Interviewer: How does a nanobody grip a surface where greasy methionines lie among charged side chains and exposed backbone? That is the problem posed by this site on the quinol monooxygenase YgiN from Negativicutes.

The target is: MNGIALEQKDKGVGKVVYMHRYEVIPEKLAKYQKLATQEARRAVNEDDGVLGMFVTAEHDAPNVIHTMEIYRDREAFEKYQASEACQTYMMEVMPMFSMTHMVENMPGNIVLSDKGIHKRLVTKD

The starting nanobody is: DVQLVESGGGVVQPGGSLRLSCVASGYTIGDDDVGWYRQAPGKEREKVAHILGKWFKYYADSAKGRFTISRDESKNTVYLQMNSLRPEDTAAYYCRAADSRRRADYWGQGTLVTVSS

Computed backbone of the complex, before any changes:
């Protein structure tokens, strides 16, 4: 009963999405993309509670980056943000952000539909 | 009505220290990006440091090792501790916050820092 009650208590706090917009210094974009790709893949594959991490660039202004990060809940988001891996990643990429533009964040949103977004456990032998 | 109010500027000798404060009212900083910028006479405004939530801090090369950005969530305040000040640090210092809930960008009025013998 207790496990079910905990799951029932958490169903109103479904998966959460955090979205960010920032600008990368154009000369640093290639290095940024390599680092962001590596960390996004690592985090989704290795960090429990990180369900999706999408890093996108505007088609006509590829140094303008929009991210969508999907977490099991707010606790998972905060745990990832505080993790050594995330801290190391951010210390390396934040100097690549434009000095004239702020990071724009959206507060965590509750996912109402997640068709096409699934975390899968892949057993590799 | 949202305000960012900077304080703590003044005149100091080279090698001195100052602590700047940015108090937000009418808006709760939360996880938002908050930064310190400065503008010396005749120069473009430049980012000095910023803090993103409670997790990430960034410093311009000119500030690294001498300045520390921090926040006090209970006071809705961001600080810039400036140590080992140099004449080149003379500028108006501005707080800037990116309000995620209103999708608005706020600037304070600035506080003057003068470093001279």
């Amino acid at each position: 009963m207790n496990g079910i009650a905990l799951e029932q208590k958490d169903k109103g706090v479904g998966k959460v999405v955090y979205m960010h917009r920032y600008e990368v210094i154009p000369e640093k974009l290639a290095k940024y993309q390599k680092l962001a790709t590596q960390e996004a893949r690592r985090a989704v594959n290795e960090d429990d509670g990180v369900l999706g991490m999408f890093v996108t660039a505007e088609h006509d202004a590829p140094n303008v980056i929009h991210t969508m990060e999907i977490y099991r809940d707010r606790e998972a988001f905060e745990k990832y943000q505080a993790s050594e891996a995330c801290q190391t990643y951010m210390m390396e990429v934040m100097p690549m952000f434009s000095m004239t533009h702020m990071v724009e964040n959206m507060p965590g949103n509750i996912v109402l539909s997640d068709k096409g977004i699934h975390k899968r456990l892949v057993t590799k032998d | 009505d949202v305000q960012l109010v900077e304080s703590g500027g003044g005149v100091v000798q080279p090698g001195g220290s100052l602590r700047l404060s940015c108090v937000a009212s009418g808006y709760t900083i939360g996880d938002d990006d908050v930064g310190w910028y400065r503008q010396a006479p005749g120069k473009e405004r430049e980012k000095v440091a910023h803090i993103l939530g409670k997790w990430f801090k960034y410093y311009a090369d000119s500030a690294k090792g001498r300045f520390t950005i921090s926040r006090d969530e209970s006071k809705n305040t961001v600080y810039l501790q400036m140590n080992s000040l140099r004449p080149e640090d003379t500028a108006a210092y501005y707080c800037r916050a990116a309000d995620s809930r209103r999708r608005a960008d706020y600037w304070g009025q600035g506080t003057l820092v003068t470093v001279s013998s």

Designer: It has to cover nonpolar patches without stranding polar groups. All structures and binding outcomes here come from computation, not measurement. Numbering is sequential along each chain, with no antibody scheme, and the best design so far is called the parent.

Interviewer: Take F56H/Y58F, in CDR2. The binder's Phe56 lies against target Gln81, Cys86, Gln87, Met90 and Met94, and its Tyr58 against Met94 and Pro95.

Designer: The pair is predicted to improve binding and becomes the parent. His56 hydrogen-bonds to target Gln81 while staying against Met90 and Met94, and Phe58 additionally reaches Met99. A polar ring plausibly suits the glutamine, and a plain ring the methionines, though this variant cannot divide the credit.

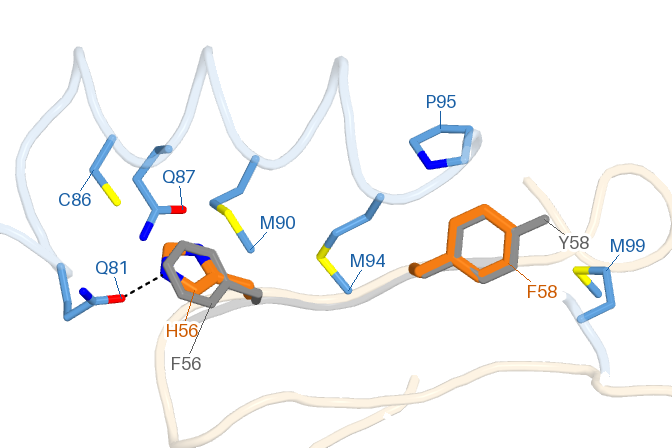
F56H/Y58F near target Gln81, Met90, Met94, Pro95 and Met99, with old side chains gray, new ones orange and target residues blue. Here and below, any dashes link polar atoms that lie close in one sampled model; the discussion ignores those that don't recur across predictions.

Interviewer: What about D33W/A97L? Binder Asp33, in CDR1, touches target Met102 and Val103 and hydrogen-bonds to the Val103 backbone. Ala97, in CDR3, grazes Met102.

Designer: Computed binding goes down sharply. Trp33 spreads across target Met94, Phe97, Met99, Met102 and Val103 but loses the backbone bond, while Leu97 finds no steady partner. Binder Leu52 also leaves Val103. Extra nonpolar contact may be poor compensation for that bond.

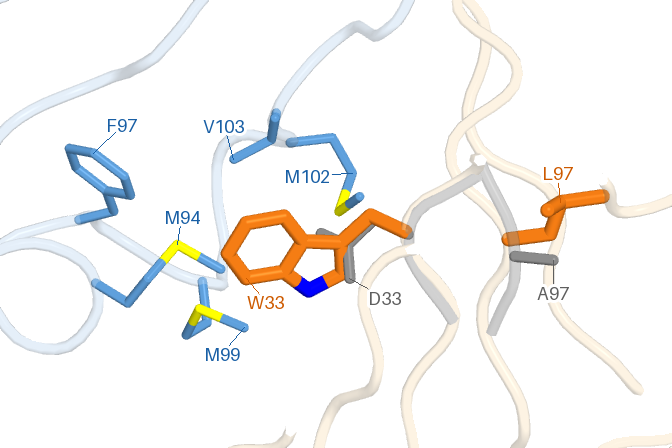
D33W/A97L with target Met94, Phe97, Met99, Met102 and Val103.

Interviewer: And D32N/R101K? Binder Asp32 only brushes target Asn105, and binder Arg101 does the same to Pro107.

Designer: Predicted binding is essentially unchanged, so the parent stays. Asn32 still brushes the target's Asn105, and Lys101 makes no lasting contact. These are probably mild replacements at the rim.

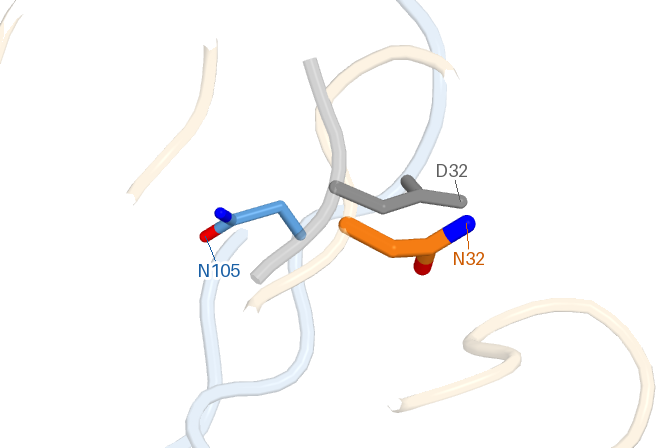
D32N beside target Asn105.

Interviewer: How does K54L/R101T fare? Binder Lys54, in CDR2, is just within reach of target Glu78, and Arg101 of Pro107.

Designer: It is a much poorer predicted binder, with no reliable placement on the target. Both replacements remove a positive charge, which might matter near Glu78, but such faint contacts do not explain so large a drop.

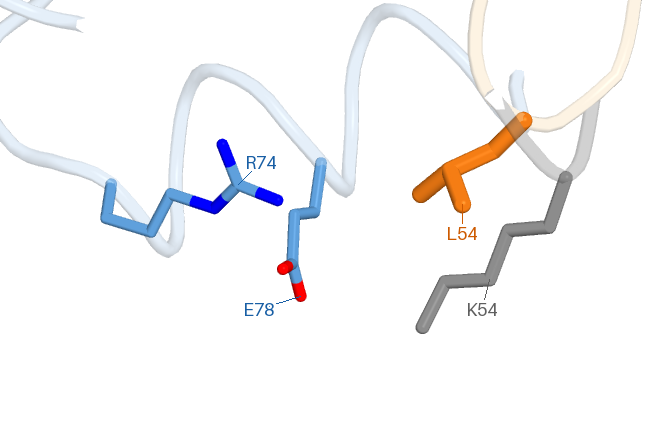
K54L, overlaid on the parent's pose, near target Arg74 and Glu78.

Interviewer: In D33S/S100M, the binder changes Asp33, bonded to the target's Val103 backbone, and Ser100, which rests on Asn105.

Designer: That is expected to reduce affinity greatly. Ser33 keeps the backbone bond, and Met100 lies along target Glu104, Asn105 and Met106. However, binder Asp31 loses its backbone bond to Asn105, and His56 leaves Met94. The bulkier methionine may shift the fit, but either replacement could be responsible.

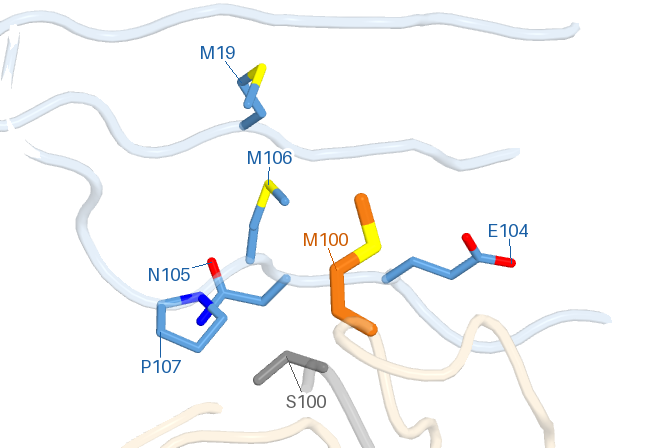
S100M with target Glu104, Asn105, Met106 and Pro107.

Interviewer: D33G/R96F changes Asp33 again, along with the binder's Arg96, which hydrogen-bonds to the backbone of target Thr100 and leans on Met102.

Designer: It is predicted to impair binding. Gly33 hardly reaches target Met102 and Val103, and Phe96 sits against His101 and Met102. Neither side chain can bond to the backbone, which likely outweighs the new packing.

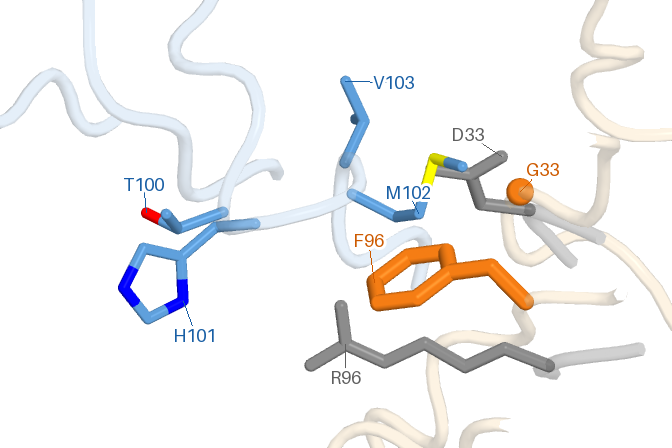
D33G/R96F with target Thr100, His101, Met102 and Val103.

Interviewer: What does D33I do alone, at that same contact with target Met102 and Val103?

Designer: It is expected to hurt badly. Ile33 touches Val103 without a hydrogen bond, and binder Arg96 loses its bond to target Thr100. This isolates position 33 and suggests it needs a polar partner for the backbone, despite its greasy neighbors.

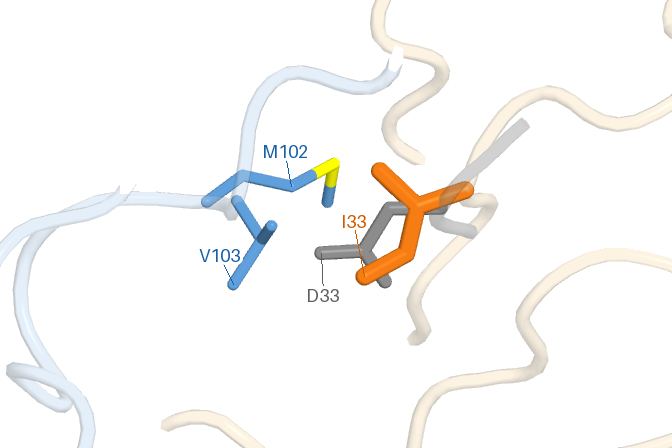
D33I beside target Met102 and Val103.

Interviewer: Consider H50L/W55M, in CDR2. Binder His50 touches target Met94. Trp55 covers Phe77, Glu78, Gln81 and Ala82, and its backbone bonds to Gln87.

Designer: Computed binding falls steeply, and no dependable arrangement of the complex emerges. A flexible methionine probably cannot cover that helical surface as a broad indole does, although the change at His50 may contribute.

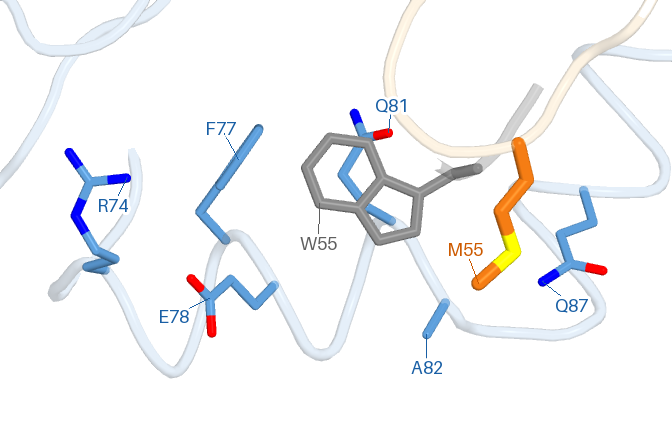
W55M with target Phe77, Glu78, Gln81, Ala82 and Gln87.

Interviewer: And D33E/A98F? Binder Asp33 holds the target's Val103 backbone, and Ala98, in CDR3, touches Met102.

Designer: This variant is expected to enhance affinity, and it is the new parent. Glu33 preserves the backbone bond, while Phe98 covers target Met102 and Glu104. Binder Arg103 gains a salt bridge to Glu104, and His56 a hydrogen bond to Gln87. Adding surface while keeping the carboxylate seems to suit this stretch, though neither replacement is tested alone.

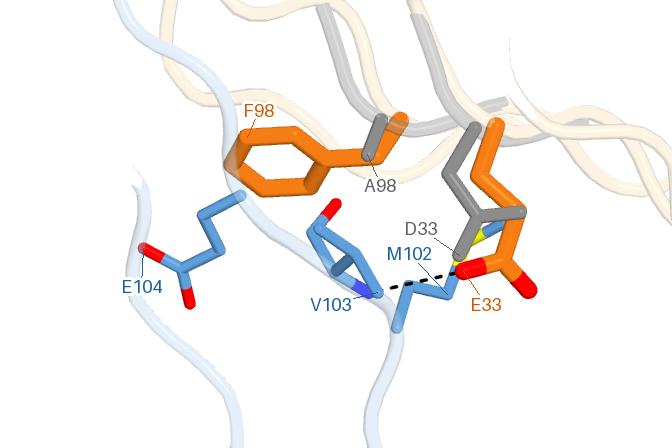
D33E/A98F with target Met102, Val103 and Glu104.

Interviewer: W55N/R96T replaces the binder's tryptophan on the helix carrying target Phe77, and its arginine bonded to Thr100. What follows?

Designer: Predicted binding is far weaker, and the nanobody's position becomes uncertain. Shorter side chains presumably give up both the helix coverage and the reach to the target's backbone.

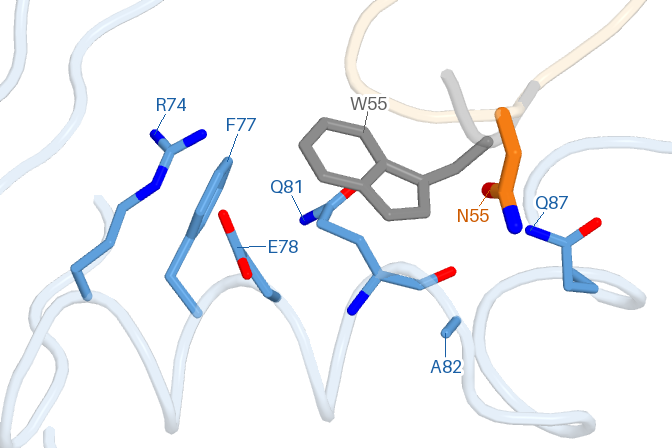
W55N, overlaid on the parent's pose, near target Phe77, Glu78, Gln81 and Ala82.

Interviewer: What about H50I? In this parent, binder His50 only skims target Met94.

Designer: It is a poorer predicted binder. Ile50 has no steady target contact, and the bonds from binder His56 to target Gln87 and from binder Arg96 to target Thr100 disappear. His50 may help position its neighbors.

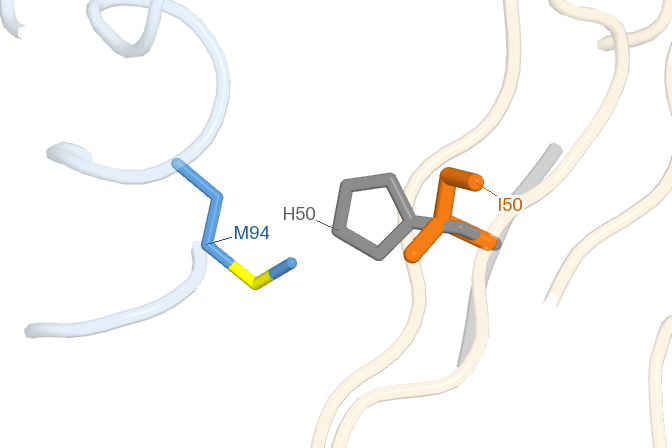
H50I near target Met94.

Interviewer: Take D31G/R101G. Binder Asp31, in CDR1, forms a salt bridge with target Arg74 and bonds through its backbone to Asn105. Arg101 now rests against target Pro107.

Designer: The pair is predicted to impair binding severely. Gly31 retains the backbone bond, but the salt bridge and the Pro107 contact are gone, as is the bond from binder His56 to Gln87. Losing the charge pair is a likely cost, and glycines may also loosen the loops.

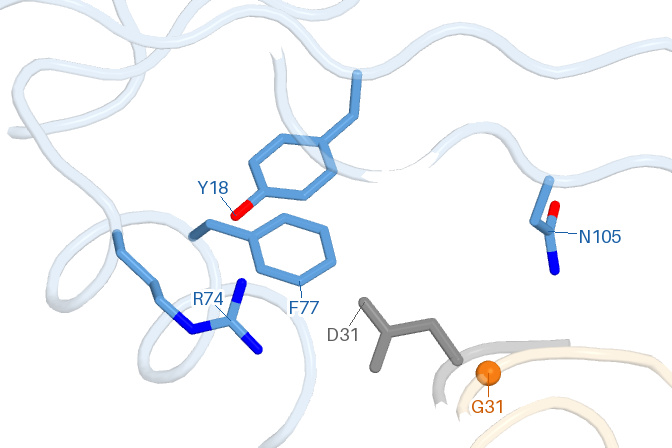
D31G with target Tyr18, Arg74, Phe77 and Asn105.

Interviewer: And D32Q/K57W? Binder Asp32 makes only glancing contact with target Asn105, as Lys57 does with Met94.

Designer: Computed binding drops a long way, leaving no trustworthy model of the complex. The old contacts do not account for it, although a bulky tryptophan could disturb CDR2.

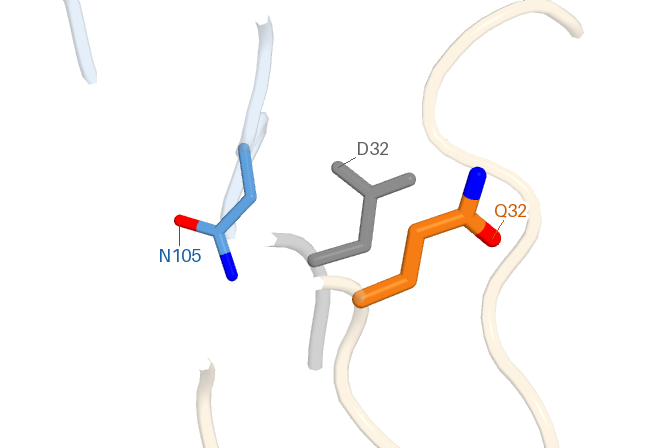
D32Q beside target Asn105.

Interviewer: In F98L/S100D, binder Phe98 starts against target Met102 and Glu104, and Ser100 at the fringe of Asn105 and Pro107.

Designer: Expect a large loss of predicted affinity, with the binding geometry unresolved. Leucine gives up the flat ring, and aspartate may bring a negative charge too near the target's Glu104. Either could contribute.

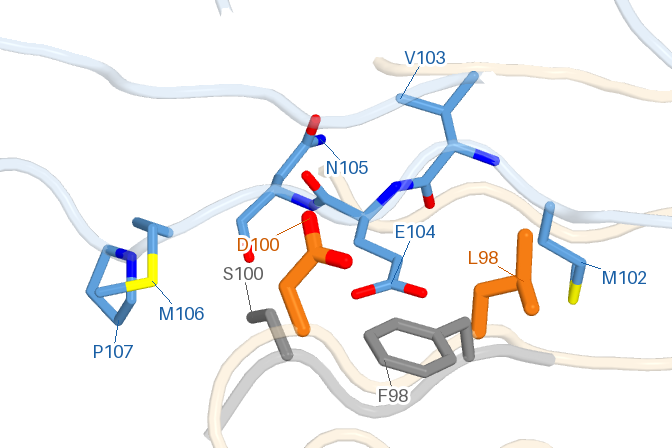
F98L/S100D, overlaid on the parent's pose, near target Met102, Glu104, Asn105 and Pro107.

Interviewer: What of H56T? Binder His56 hydrogen-bonds to target Gln81 and Gln87 and lies against Met90 and Met94.

Designer: That is expected to hurt greatly, and the nanobody cannot be placed with confidence. Threonine is polar, but probably too short to reach the glutamines while covering the methionines.

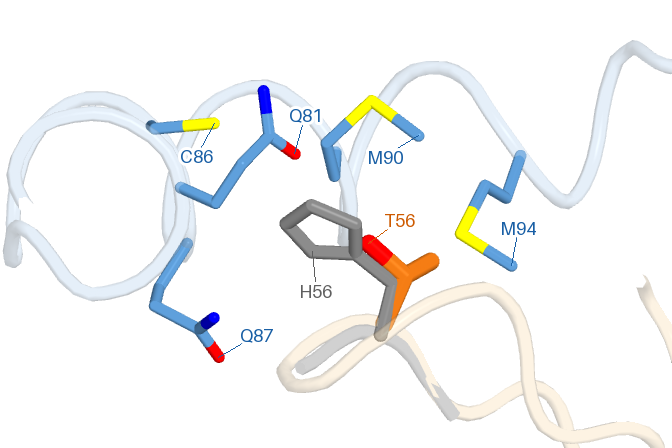
H56T, overlaid on the parent's pose, near target Gln81, Gln87, Met90 and Met94.

Interviewer: And K57T, next door, where the binder's lysine grazes target Met94?

Designer: It is a better predicted binder and takes over as the parent. Thr57 also just grazes Met94, so contacts do not explain the gain. A branched residue might steady the local backbone.

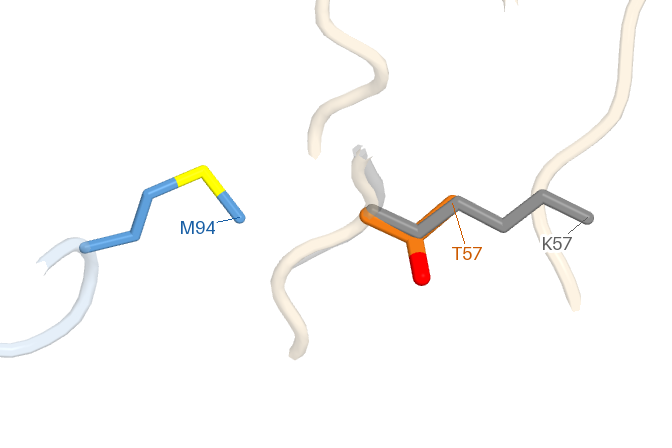
K57T near target Met94.

Interviewer: H56F restores the starting residue. In this parent, binder His56 bonds to target Gln81 and touches Met90 and Met94.

Designer: Computed binding goes down substantially. Phe56 contacts target Gln81, Cys86, Gln87, Met90 and Met94 but forms no hydrogen bond, and a new salt bridge from binder Lys54 to target Glu78 does not compensate. Together with the threonine result, this suggests the position needs both a ring's size and a polar group.

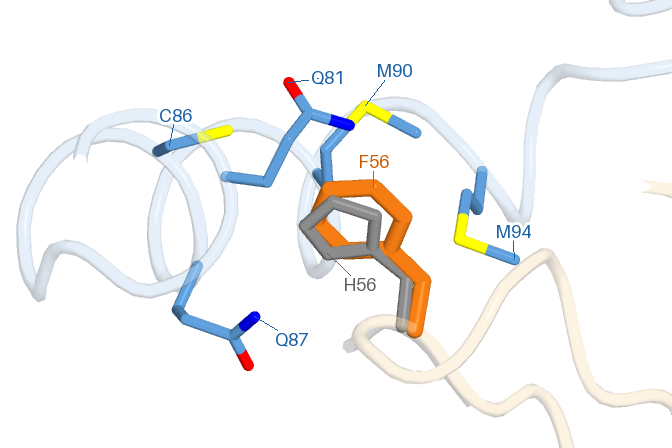
H56F with target Gln81, Cys86, Gln87, Met90 and Met94.

Interviewer: How about L52Q/R96K? Binder Leu52 sits against target Val103, and Arg96 bonds to the Thr100 backbone and touches Met102.

Designer: It is expected to reduce affinity sharply, and no credible complex results. Glutamine would put a polar group against a valine, and lysine keeps the charge but lacks arginine's reach and bonding geometry. Their effects cannot be separated here.

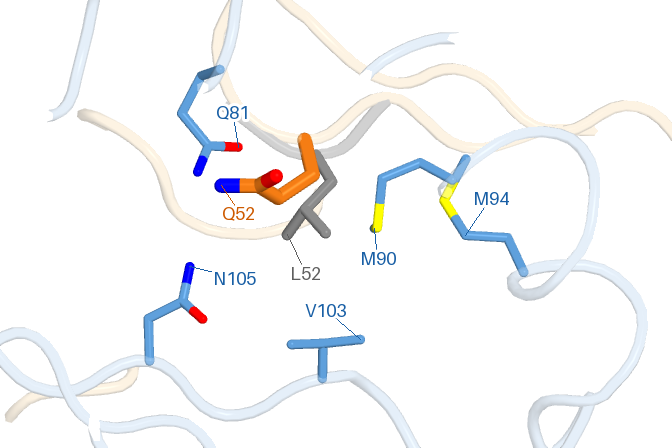
L52Q, overlaid on the parent's pose, near target Met90, Met94 and Val103.

Interviewer: Which design comes out best overall?

Designer: The one carrying D33E/F56H/K57T/Y58F/A98F. It is a far better predicted binder than the start, with a confidently modelled interface.

Its sequence is: DVQLVESGGGVVQPGGSLRLSCVASGYTIGDDEVGWYRQAPGKEREKVAHILGKWHTFYADSAKGRFTISRDESKNTVYLQMNSLRPEDTAAYYCRAFDSRRRADYWGQGTLVTVSS

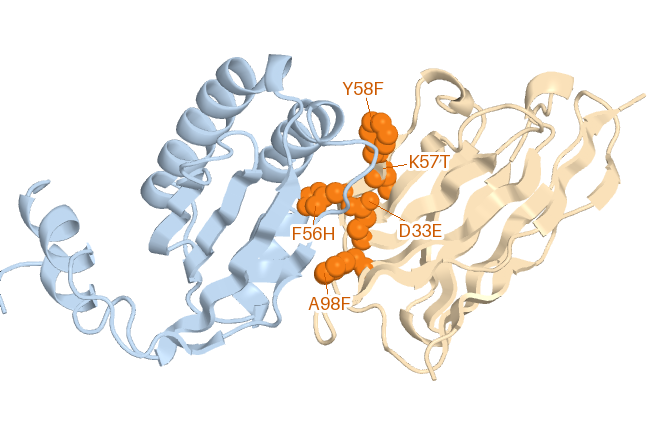
The final complex, with the target pale blue, the binder pale orange and side chains that differ from the start as orange spheres.

Interviewer: So what does this target want from a binder?

Designer: On the helical side, the predictions favor a broad aromatic at binder position 55, over target Phe77 to Ala82, and histidine at 56, bonding to Gln81 beside Met90 and Met94. His50 stays by target Met94, Phe58 covers Pro95 and Met99, and threonine is preferred to lysine at 57.

Along the target's stretch from Thr100 to Asn105, they favor backbone partners: a carboxylate at binder position 33 for Val103, and arginine at 96 for Thr100. Nonpolar cover comes from binder Leu52 on Val103 and Phe98 on Met102. Binder Asp31 and Arg103 pair with target Arg74 and Glu104. Many of these preferences rest on paired replacements, so they are less certain than those at 33, 50, 56 and 57.

The predictions argue against shrinking the aromatic residues, removing the charge at 31, or trading hydrogen bonds for greasy bulk, even on a surface this rich in methionine.